The starting design was an antibody Fv for which no reliable placement on the target could be predicted. That target was an ATP synthase F1 delta/epsilon subunit N-terminal domain-containing protein from the Microgenomates group. All structures and outcomes here came from computation, not measurement, and real binding may differ.

Target: MISTLHVNIKAKDRIIYEGDVTAVTSFNDIGLFDILPLHENFISIVKNKVILHKNDAQREFKIEAGVLKVRDNKVNIYIGH

Starting design: VH: EVKLLESGGGLVKPGGSLKLSCTASGISISNYELSWVRQIPEKRLEWVASILNGGNSYYPDSVAGRFTISRDNVRNILYLQMSSLRSEDTALYYCARGLFLGYWGQGTLVTVSS VL: DIVMTQAAFSNPVTLGTSASISCRSTKSNDKGEFSHPLYWYLQKPGQSPQLLIYQNSNRFSGVPNRFSSSGSGTDFTLRISRVEAEDVGVYYCAQLSVRSSTFGGGTKLEIK

Predicted complex (target, then binder):
């Protein structure tokens, strides 16, 4: 049973974070959205922050803007810094 | 905008069963974590079920084995099947959306009484 | 199991003054890379709960900046810097996770 998804947060050539998490939360122009394991393909602008959920724990990354892409149970987030 | 509307509450005898519904509008539920939280009037809030996008569901010990959370993605409805009901299950039942429980419905009252 | 403890009533406050609501958790809110953050909800009379604070200190959409939260480890405080009549209600702290969620017993804010 798949209960995690793989996340990469990248800025240019630099990896900010890589690992398996239970969910991702971020913000676009419509508002707050979540990416859970087995999410359908999805592309969105992201702003404000990216929040990673790892079981009962959470970690926040402040960002200005970026692009989030979901495919094959992977989340790639590309930010400017 | 996200709207959540619960229904299906009512009076039921101990040992009985009841199925609650929560109709979501403004989003497809297939990509979102959804939860049920109950409240004895003017008392504490108690989380009772959550369901993730992949179908994984979670329950506290107080309802495990008696309650089943499920979703109908075509109709955009979240359900709570309750069985073996007890008087301590009497509460106002809310559905809520998201990992932060940021959006709540209005609640539907379940009364378990002889 | 996580237990979250709140006093049932705040000290009554005069409109326009500050109020504080305390919450204690048996699960530490460690400030490491991954932590167990605190959430605050307000339930106004006759309404469903509404999220005020997520991830320890972030105000949810539409929440005035007179609401703030502080604390670490096991002890947390919600502060309201200029209490208004519409702030009356019950305040719940919570620690939420994918696999389980726990709410405090709630603290009723009283205006004198």
């Amino acid at each position: 049973m798949i209960s995690t998804l793989h996340v990469n947060i990248k800025a240019k050539d630099r990896i900010i974070y890589e690992g398996d998490v239970t969910a991702v939360t971020s913000f676009n122009d419509i508002g707050l959205f979540d990416i859970l394991p087995l999410h359908e393909n999805f592309i969105s602008i992201v702003k404000n922050k990216v929040i990673l959920h790892k079981n009962d724990a959470q970690r926040e990354f402040k960002i200005e803007a970026g692009v989030l892409k979901v495919r094959d149970n992977k989340v790639n987030i590309y930010i400017g810094h | 905008e996200v709207k959540l509307l619960e229904s299906g509450g009512g009076l039921v005898k101990p040992g009985g069963s009841l199925k609650l519904s929560c109709t979501a509008s403004g989003i497809s539920i297939s990509n979102y974590e959804l939860s049920w939280v109950r409240q004895i009037p003017e008392k504490r809030l108690e989380w009772v079920a959550s369901i993730l996008n992949g179908g994984n569901s979670y329950y506290p010990d107080s309802v495990a084995g008696r309650f089943t959370i499920s979703r109908d993605n075509v109709r955009n409805i979240l359900y709570l099947q309750m069985s073996s009901l007890r008087s301590e299950d009497t509460a106002l039942y809310y559905c809520a959306r998201g990992l932060f429980l940021g959006y709540w419905g209005q609640g539907t009252l379940v009364t378990v009484s002889s | 199991d996580i237990v979250m403890t709140q006093a049932a009533f705040s000290n009554p406050v005069t409109l326009g003054t500050s109020a504080s609501i305390s919450c204690r958790s048996t699960k530490s809110n460690d400030k490491g890379e991954f932590s167990h953050p605190l959430y605050w909800y307000l339930q106004k009379p006759g309404q469903s709960p509404q999220l005020l604070i997520y991830q320890n200190s972030n105000r949810f959409s539409g929440v005035p900046n007179r609401f703030s939260s502080s604390g670490s480890g096991t002890d947390f405080t919600l502060r309201i810097s200029r209490v208004e009549a519409e702030d009356v209600g019950v305040y719940y702290c919570a620690q939420l996770s994918v696999r389980s969620s726990t709410f405090g017993g709630g603290t009723k804010l009283e205006i004198k």

H: and L: mark the binder's heavy and light chains, each numbered sequentially. Residues without a prefix belong to the target.

The first design, H:N31F, was predicted to come out behind the start. It replaced a small amide in CDR-H1 with an aromatic ring, but neither version docked convincingly, so contacts could not explain the loss.

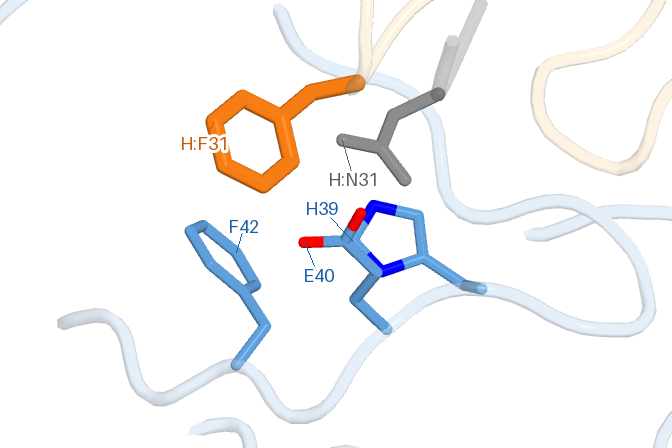
H:N31F near target H39, E40 and F42, with the old side chain gray, the new one orange and target residues blue. Throughout, dashed lines are the polar contacts of just the one model drawn; the text follows the consensus of the predictions, so the two can differ.

The binder was next changed by H:F100Y, and predicted binding was impaired. The added hydroxyl in CDR-H3 left the placement unresolved.

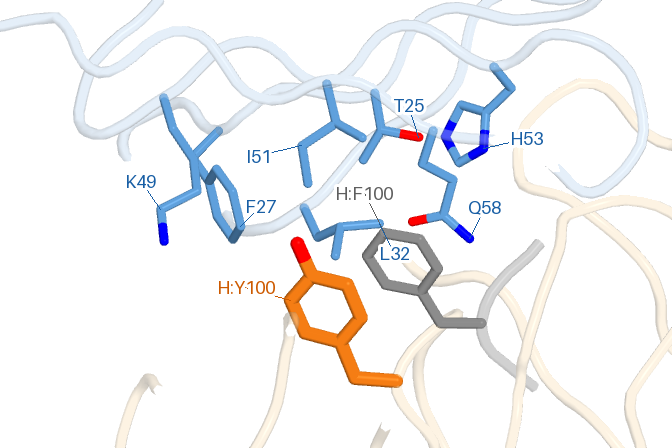
H:F100Y near target T25, L32, I51 and H53.

H:L99K was predicted to reduce affinity relative to the start. With a charge replacing this CDR-H3 leucine, there was still no dependable interface to interpret.

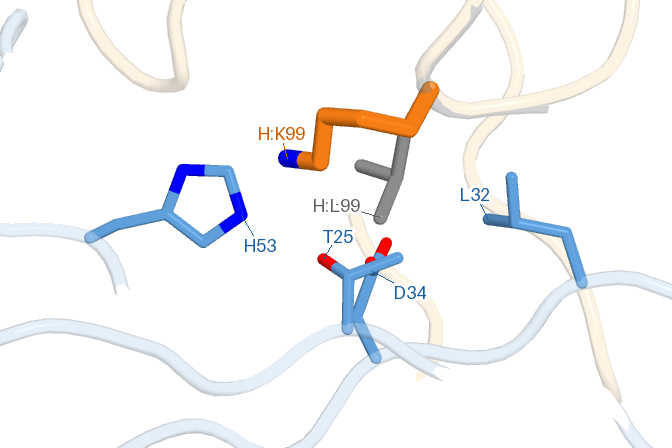
H:L99K near target T25, L32, D34 and H53, with the old binder laid onto the new pose.

In the H:G54Y variant, the modelled hold on the target was stronger. A credible pose appeared, with the new CDR-H2 tyrosine against L38. Glycine has no side chain, so the ring probably supplied a missing hydrophobic anchor on this target loop. This became the working design.

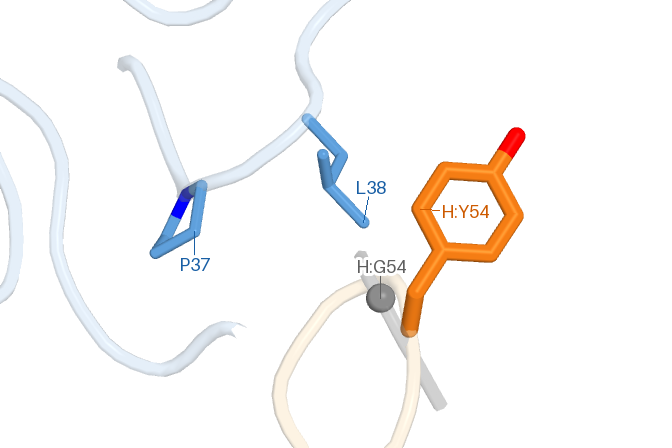
H:G54Y beside target P37 and L38.

Introduced into the working design, H:N31F produced a loss in predicted binding. The asparagine had rested against H39 and hydrogen-bonded to E40. Phenylalanine could not make that bond, which may have mattered in this setting, and the pose became uncertain again.

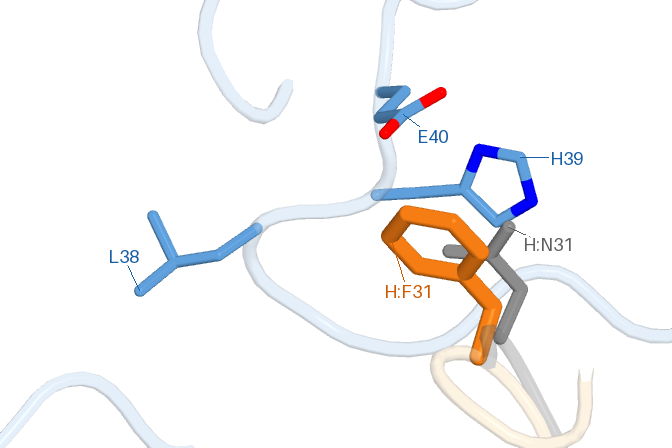
H:N31F beside target L38, H39 and E40.

Computed binding after H:L52T with L:S35Y was weaker. In CDR-H2, the shorter threonine gave up the leucine's contact with L36. In CDR-L1, tyrosine kept the main-chain hydrogen bond to Q58 and added packing there. H:N53 and H:Y54 gained contacts around P37 and S3, while CDR-L3 lost contacts with N55 and Q58. Neither change could be blamed alone.

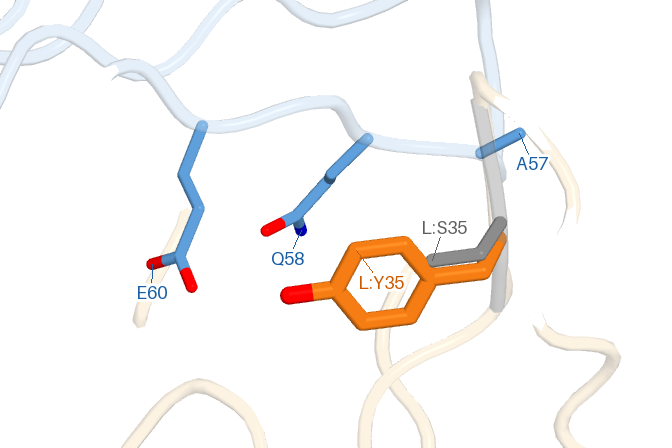
L:S35Y beside target A57, Q58 and E60.

The design combining H:L99H and L:S35D was predicted to fall far behind the working design. H:L99 had packed against D34 and H53 and bonded to D34 through its backbone, and L:S35 had paired with the backbone of Q58. The variant had no trustworthy pose. Lost hydrophobic packing or a new acid near the target's D56 and E60 could have been responsible.

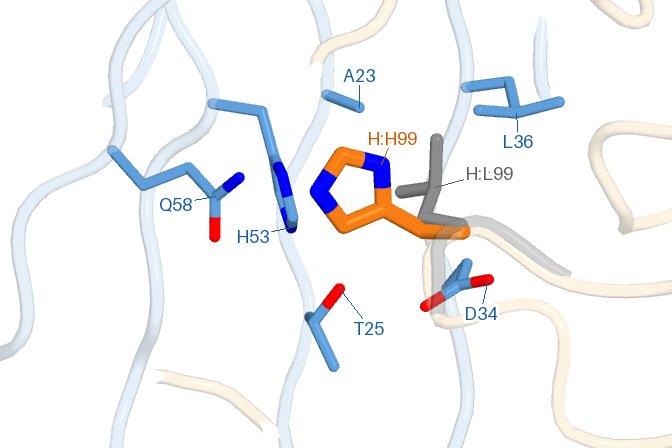
H:L99H near target D34, L36 and H53, with the variant laid onto the earlier design's pose.

The binder was changed by H:F100L, and predicted binding improved. Phenylalanine had touched T25, L32, I51 and H53, whereas leucine kept only T25 and L32. However, L:Y54 now reached I51, L:Y39 packed on Q58 and L:Q55 on E60, although L:R99 left N55. The smaller side chain may have let the light chain settle against the target's strands. The change was kept.

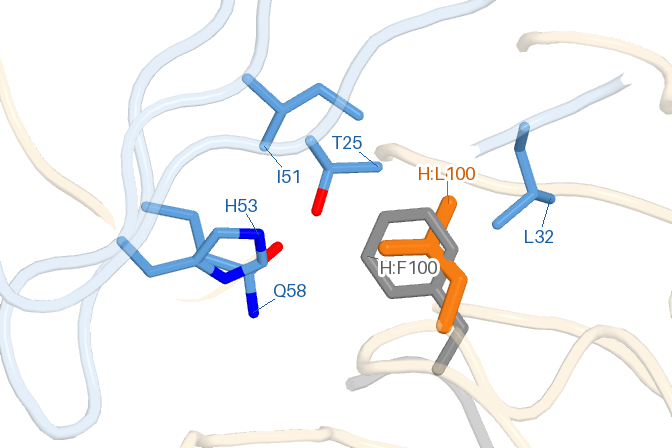
H:F100L among target T25, L32, I51 and H53.

H:Y32R was predicted to preserve affinity. The CDR-H1 tyrosine had only grazed F33, D34 and L36, and arginine found no lasting partner, so there seemed to be little contact to lose. The working design stayed as it was.

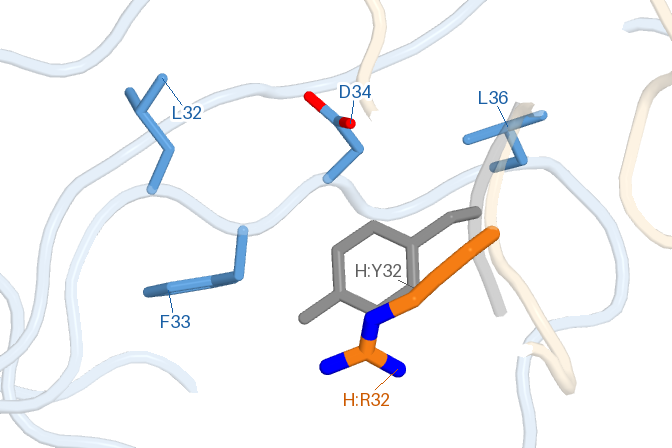
H:Y32R near target F33, D34 and L36.

In the variant with L:E33Q and L:F34K, the modelled hold was much weaker. In CDR-L1, the glutamate had formed a salt bridge with R59, and the phenylalanine had nestled among Y17, L52, K54, A57, Q58 and R59. Together the changes removed an acid and a ring and set a positive charge beside two basic residues. That plausibly explained why no clear pose survived, though their shares could not be separated.

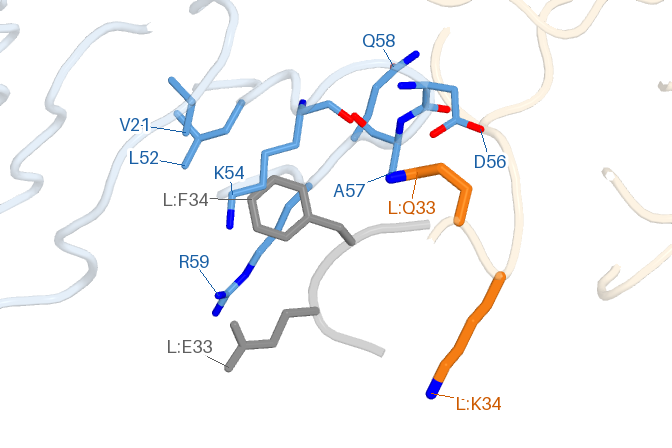
L:E33Q and L:F34K near target L52, K54 and R59, with the variant laid onto the earlier design's pose.

Introduced together, H:Y103I and L:S35Q produced no net change in predicted binding, and were not kept. The CDR-H3 tyrosine had merely brushed G31 and L32, and isoleucine made no consistent contact. Glutamine preserved the bond to Q58, as was reasonable for one made between backbones.

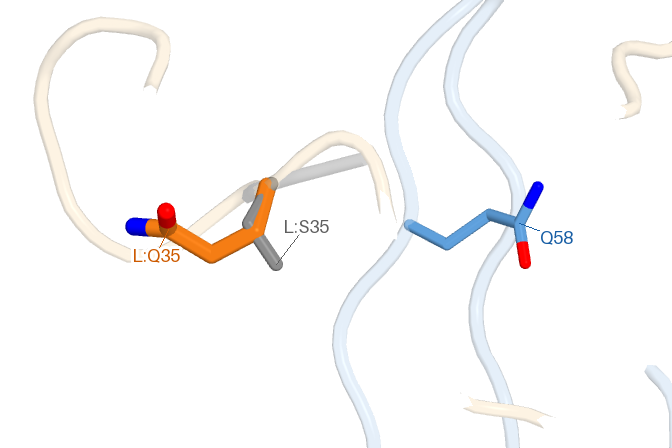
L:S35Q beside target Q58.

Computed binding after L:Y39R with L:Y54F was weaker. In CDR-L1, arginine lost both the tyrosine's hydrogen bond and its packing with Q58. The framework phenylalanine still met F27 and I51, but no longer K49. New contacts arose with L32, K49 and E60, while H:L100 left T25 and bonds from L:H36 to D56 and L:L96 to Q58 disappeared. The cost could not be assigned to either change alone.

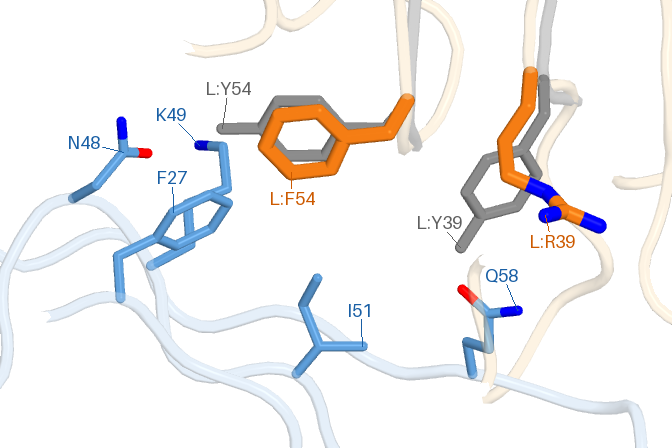
L:Y39R and L:Y54F near target F27, K49, I51 and Q58.

Tested alone, L:Y39L was predicted to land far behind the working design. Like arginine, leucine failed to engage Q58. L:Q55 traded its hydrogen bond to Q58 for packing, and the H:L100 contact with T25 and the L:H36 bond to D56 were lost again. The tyrosine's ring and hydroxyl therefore seemed to hold Q58 and steady the surrounding interface.

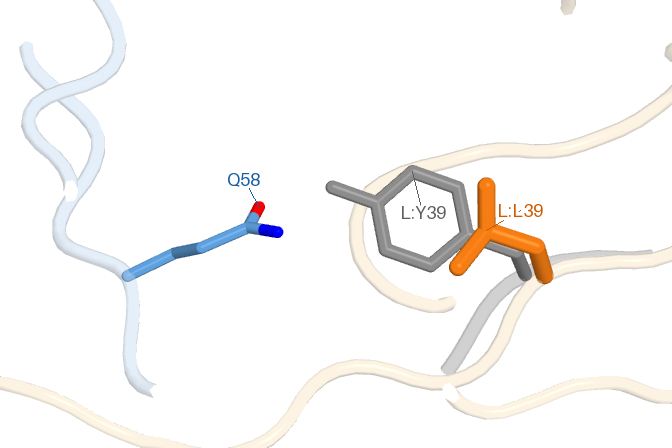
L:Y39L beside target Q58.

The binder was changed by L:V98I, and predicted binding was enhanced. Both versions of this CDR-L3 residue lay against T22, and the H:N31 bond to E40 was lost. The extra carbon may have improved the fit, but the contacts did not account for the gain. Isoleucine was carried forward.

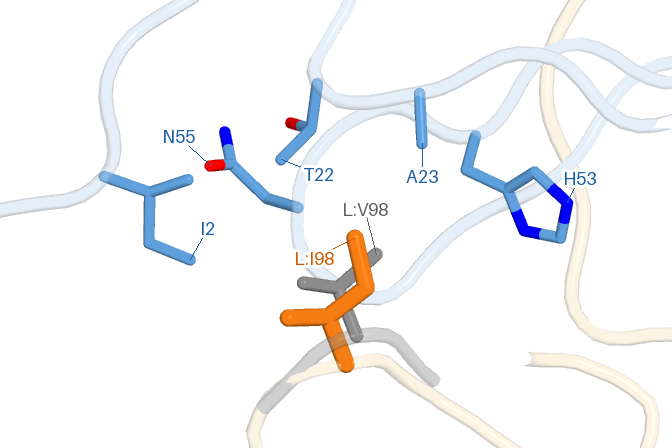
L:V98I near target I2, T22 and A23.

H:N31F with H:E33V was predicted to enhance affinity. Phenylalanine packed on H39 and E40, where asparagine had by then touched only H39. Valine sat against L36, which glutamate had scarcely reached, offering a nonpolar partner to a nonpolar residue. H:Y54 gained P37, H:Y103 bonded to the L32 backbone and L:I98 reached I2, while H:L99 left L36. H:N31F had twice fared worse alone, so its value may have depended on valine or the intervening changes, or valine may have carried the pair. Both were kept.

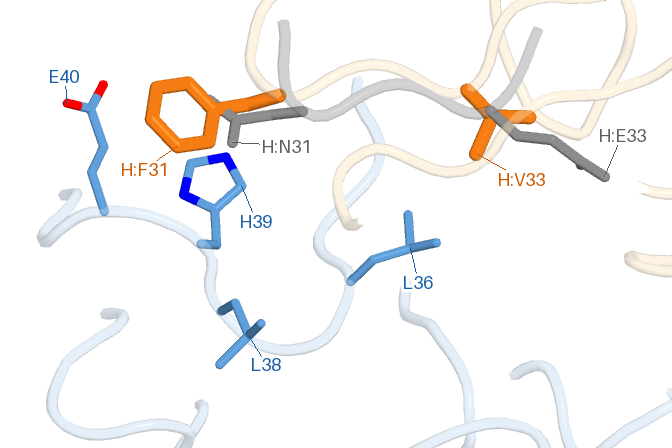
H:N31F and H:E33V beside target L36, H39 and E40.

In the H:Y32Q variant, the modelled hold was stronger, and the change was kept. Neither side chain made sustained contact with the target, but H:Y54 gained packing on S3 and H:N56 bonded to the M1 backbone. The effect was presumably indirect, and the contacts did not show why glutamine helped when arginine had not.

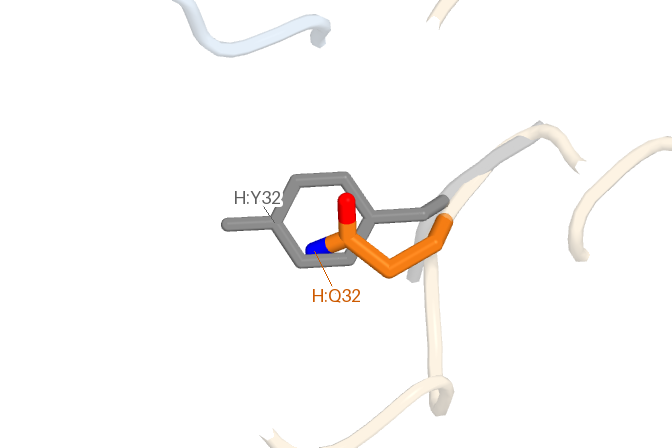
H:Y32Q, with no target residue close enough to be drawn.

This was the best design overall, carrying H:N31F, H:Y32Q, H:E33V, H:G54Y, H:F100L and L:V98I. It had a well-defined computed interface and was predicted to bind far better than the start.

Final design: VH: EVKLLESGGGLVKPGGSLKLSCTASGISISFQVLSWVRQIPEKRLEWVASILNYGNSYYPDSVAGRFTISRDNVRNILYLQMSSLRSEDTALYYCARGLLLGYWGQGTLVTVSS VL: DIVMTQAAFSNPVTLGTSASISCRSTKSNDKGEFSHPLYWYLQKPGQSPQLLIYQNSNRFSGVPNRFSSSGSGTDFTLRISRVEAEDVGVYYCAQLSIRSSTFGGGTKLEIK

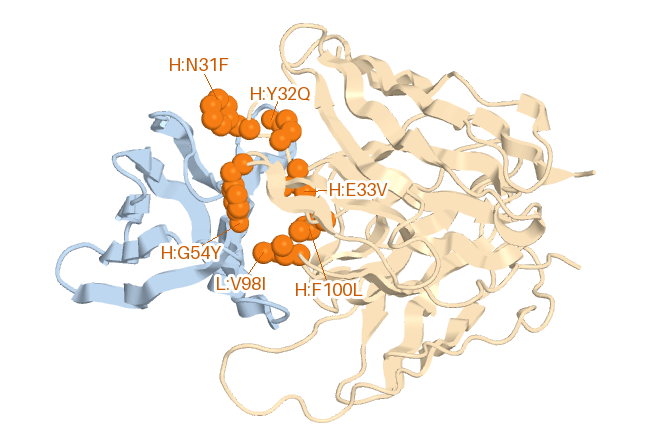
The whole final complex, with the target pale blue, the binder pale orange and side chains that differ from the start as orange spheres.

On the heavy chain, the predictions favored hydrophobic cover for the target loop from L36 to E40: tyrosine at H:54, leucine at H:52, and phenylalanine at H:31 when accompanied by valine at H:33. Against T25 and L32, they preferred leucine to phenylalanine at H:100, next to H:L99 on D34 and H53. Just off the interface, they preferred glutamine at H:32.

On the light chain, they favored tyrosine at L:39 to engage Q58, an acid at L:33 facing R59, an aromatic ring at L:34 by Y17 and L52, and isoleucine at L:98 on T22. L:Y54 on F27, K49 and I51 and a salt bridge from L:R99 to D56 also supported the modelled interface. The changes to avoid, by these predictions, were replacing L:Y39, giving up the acid and ring at L:33 and L:34 together, and pairing histidine at H:99 with aspartate at L:35.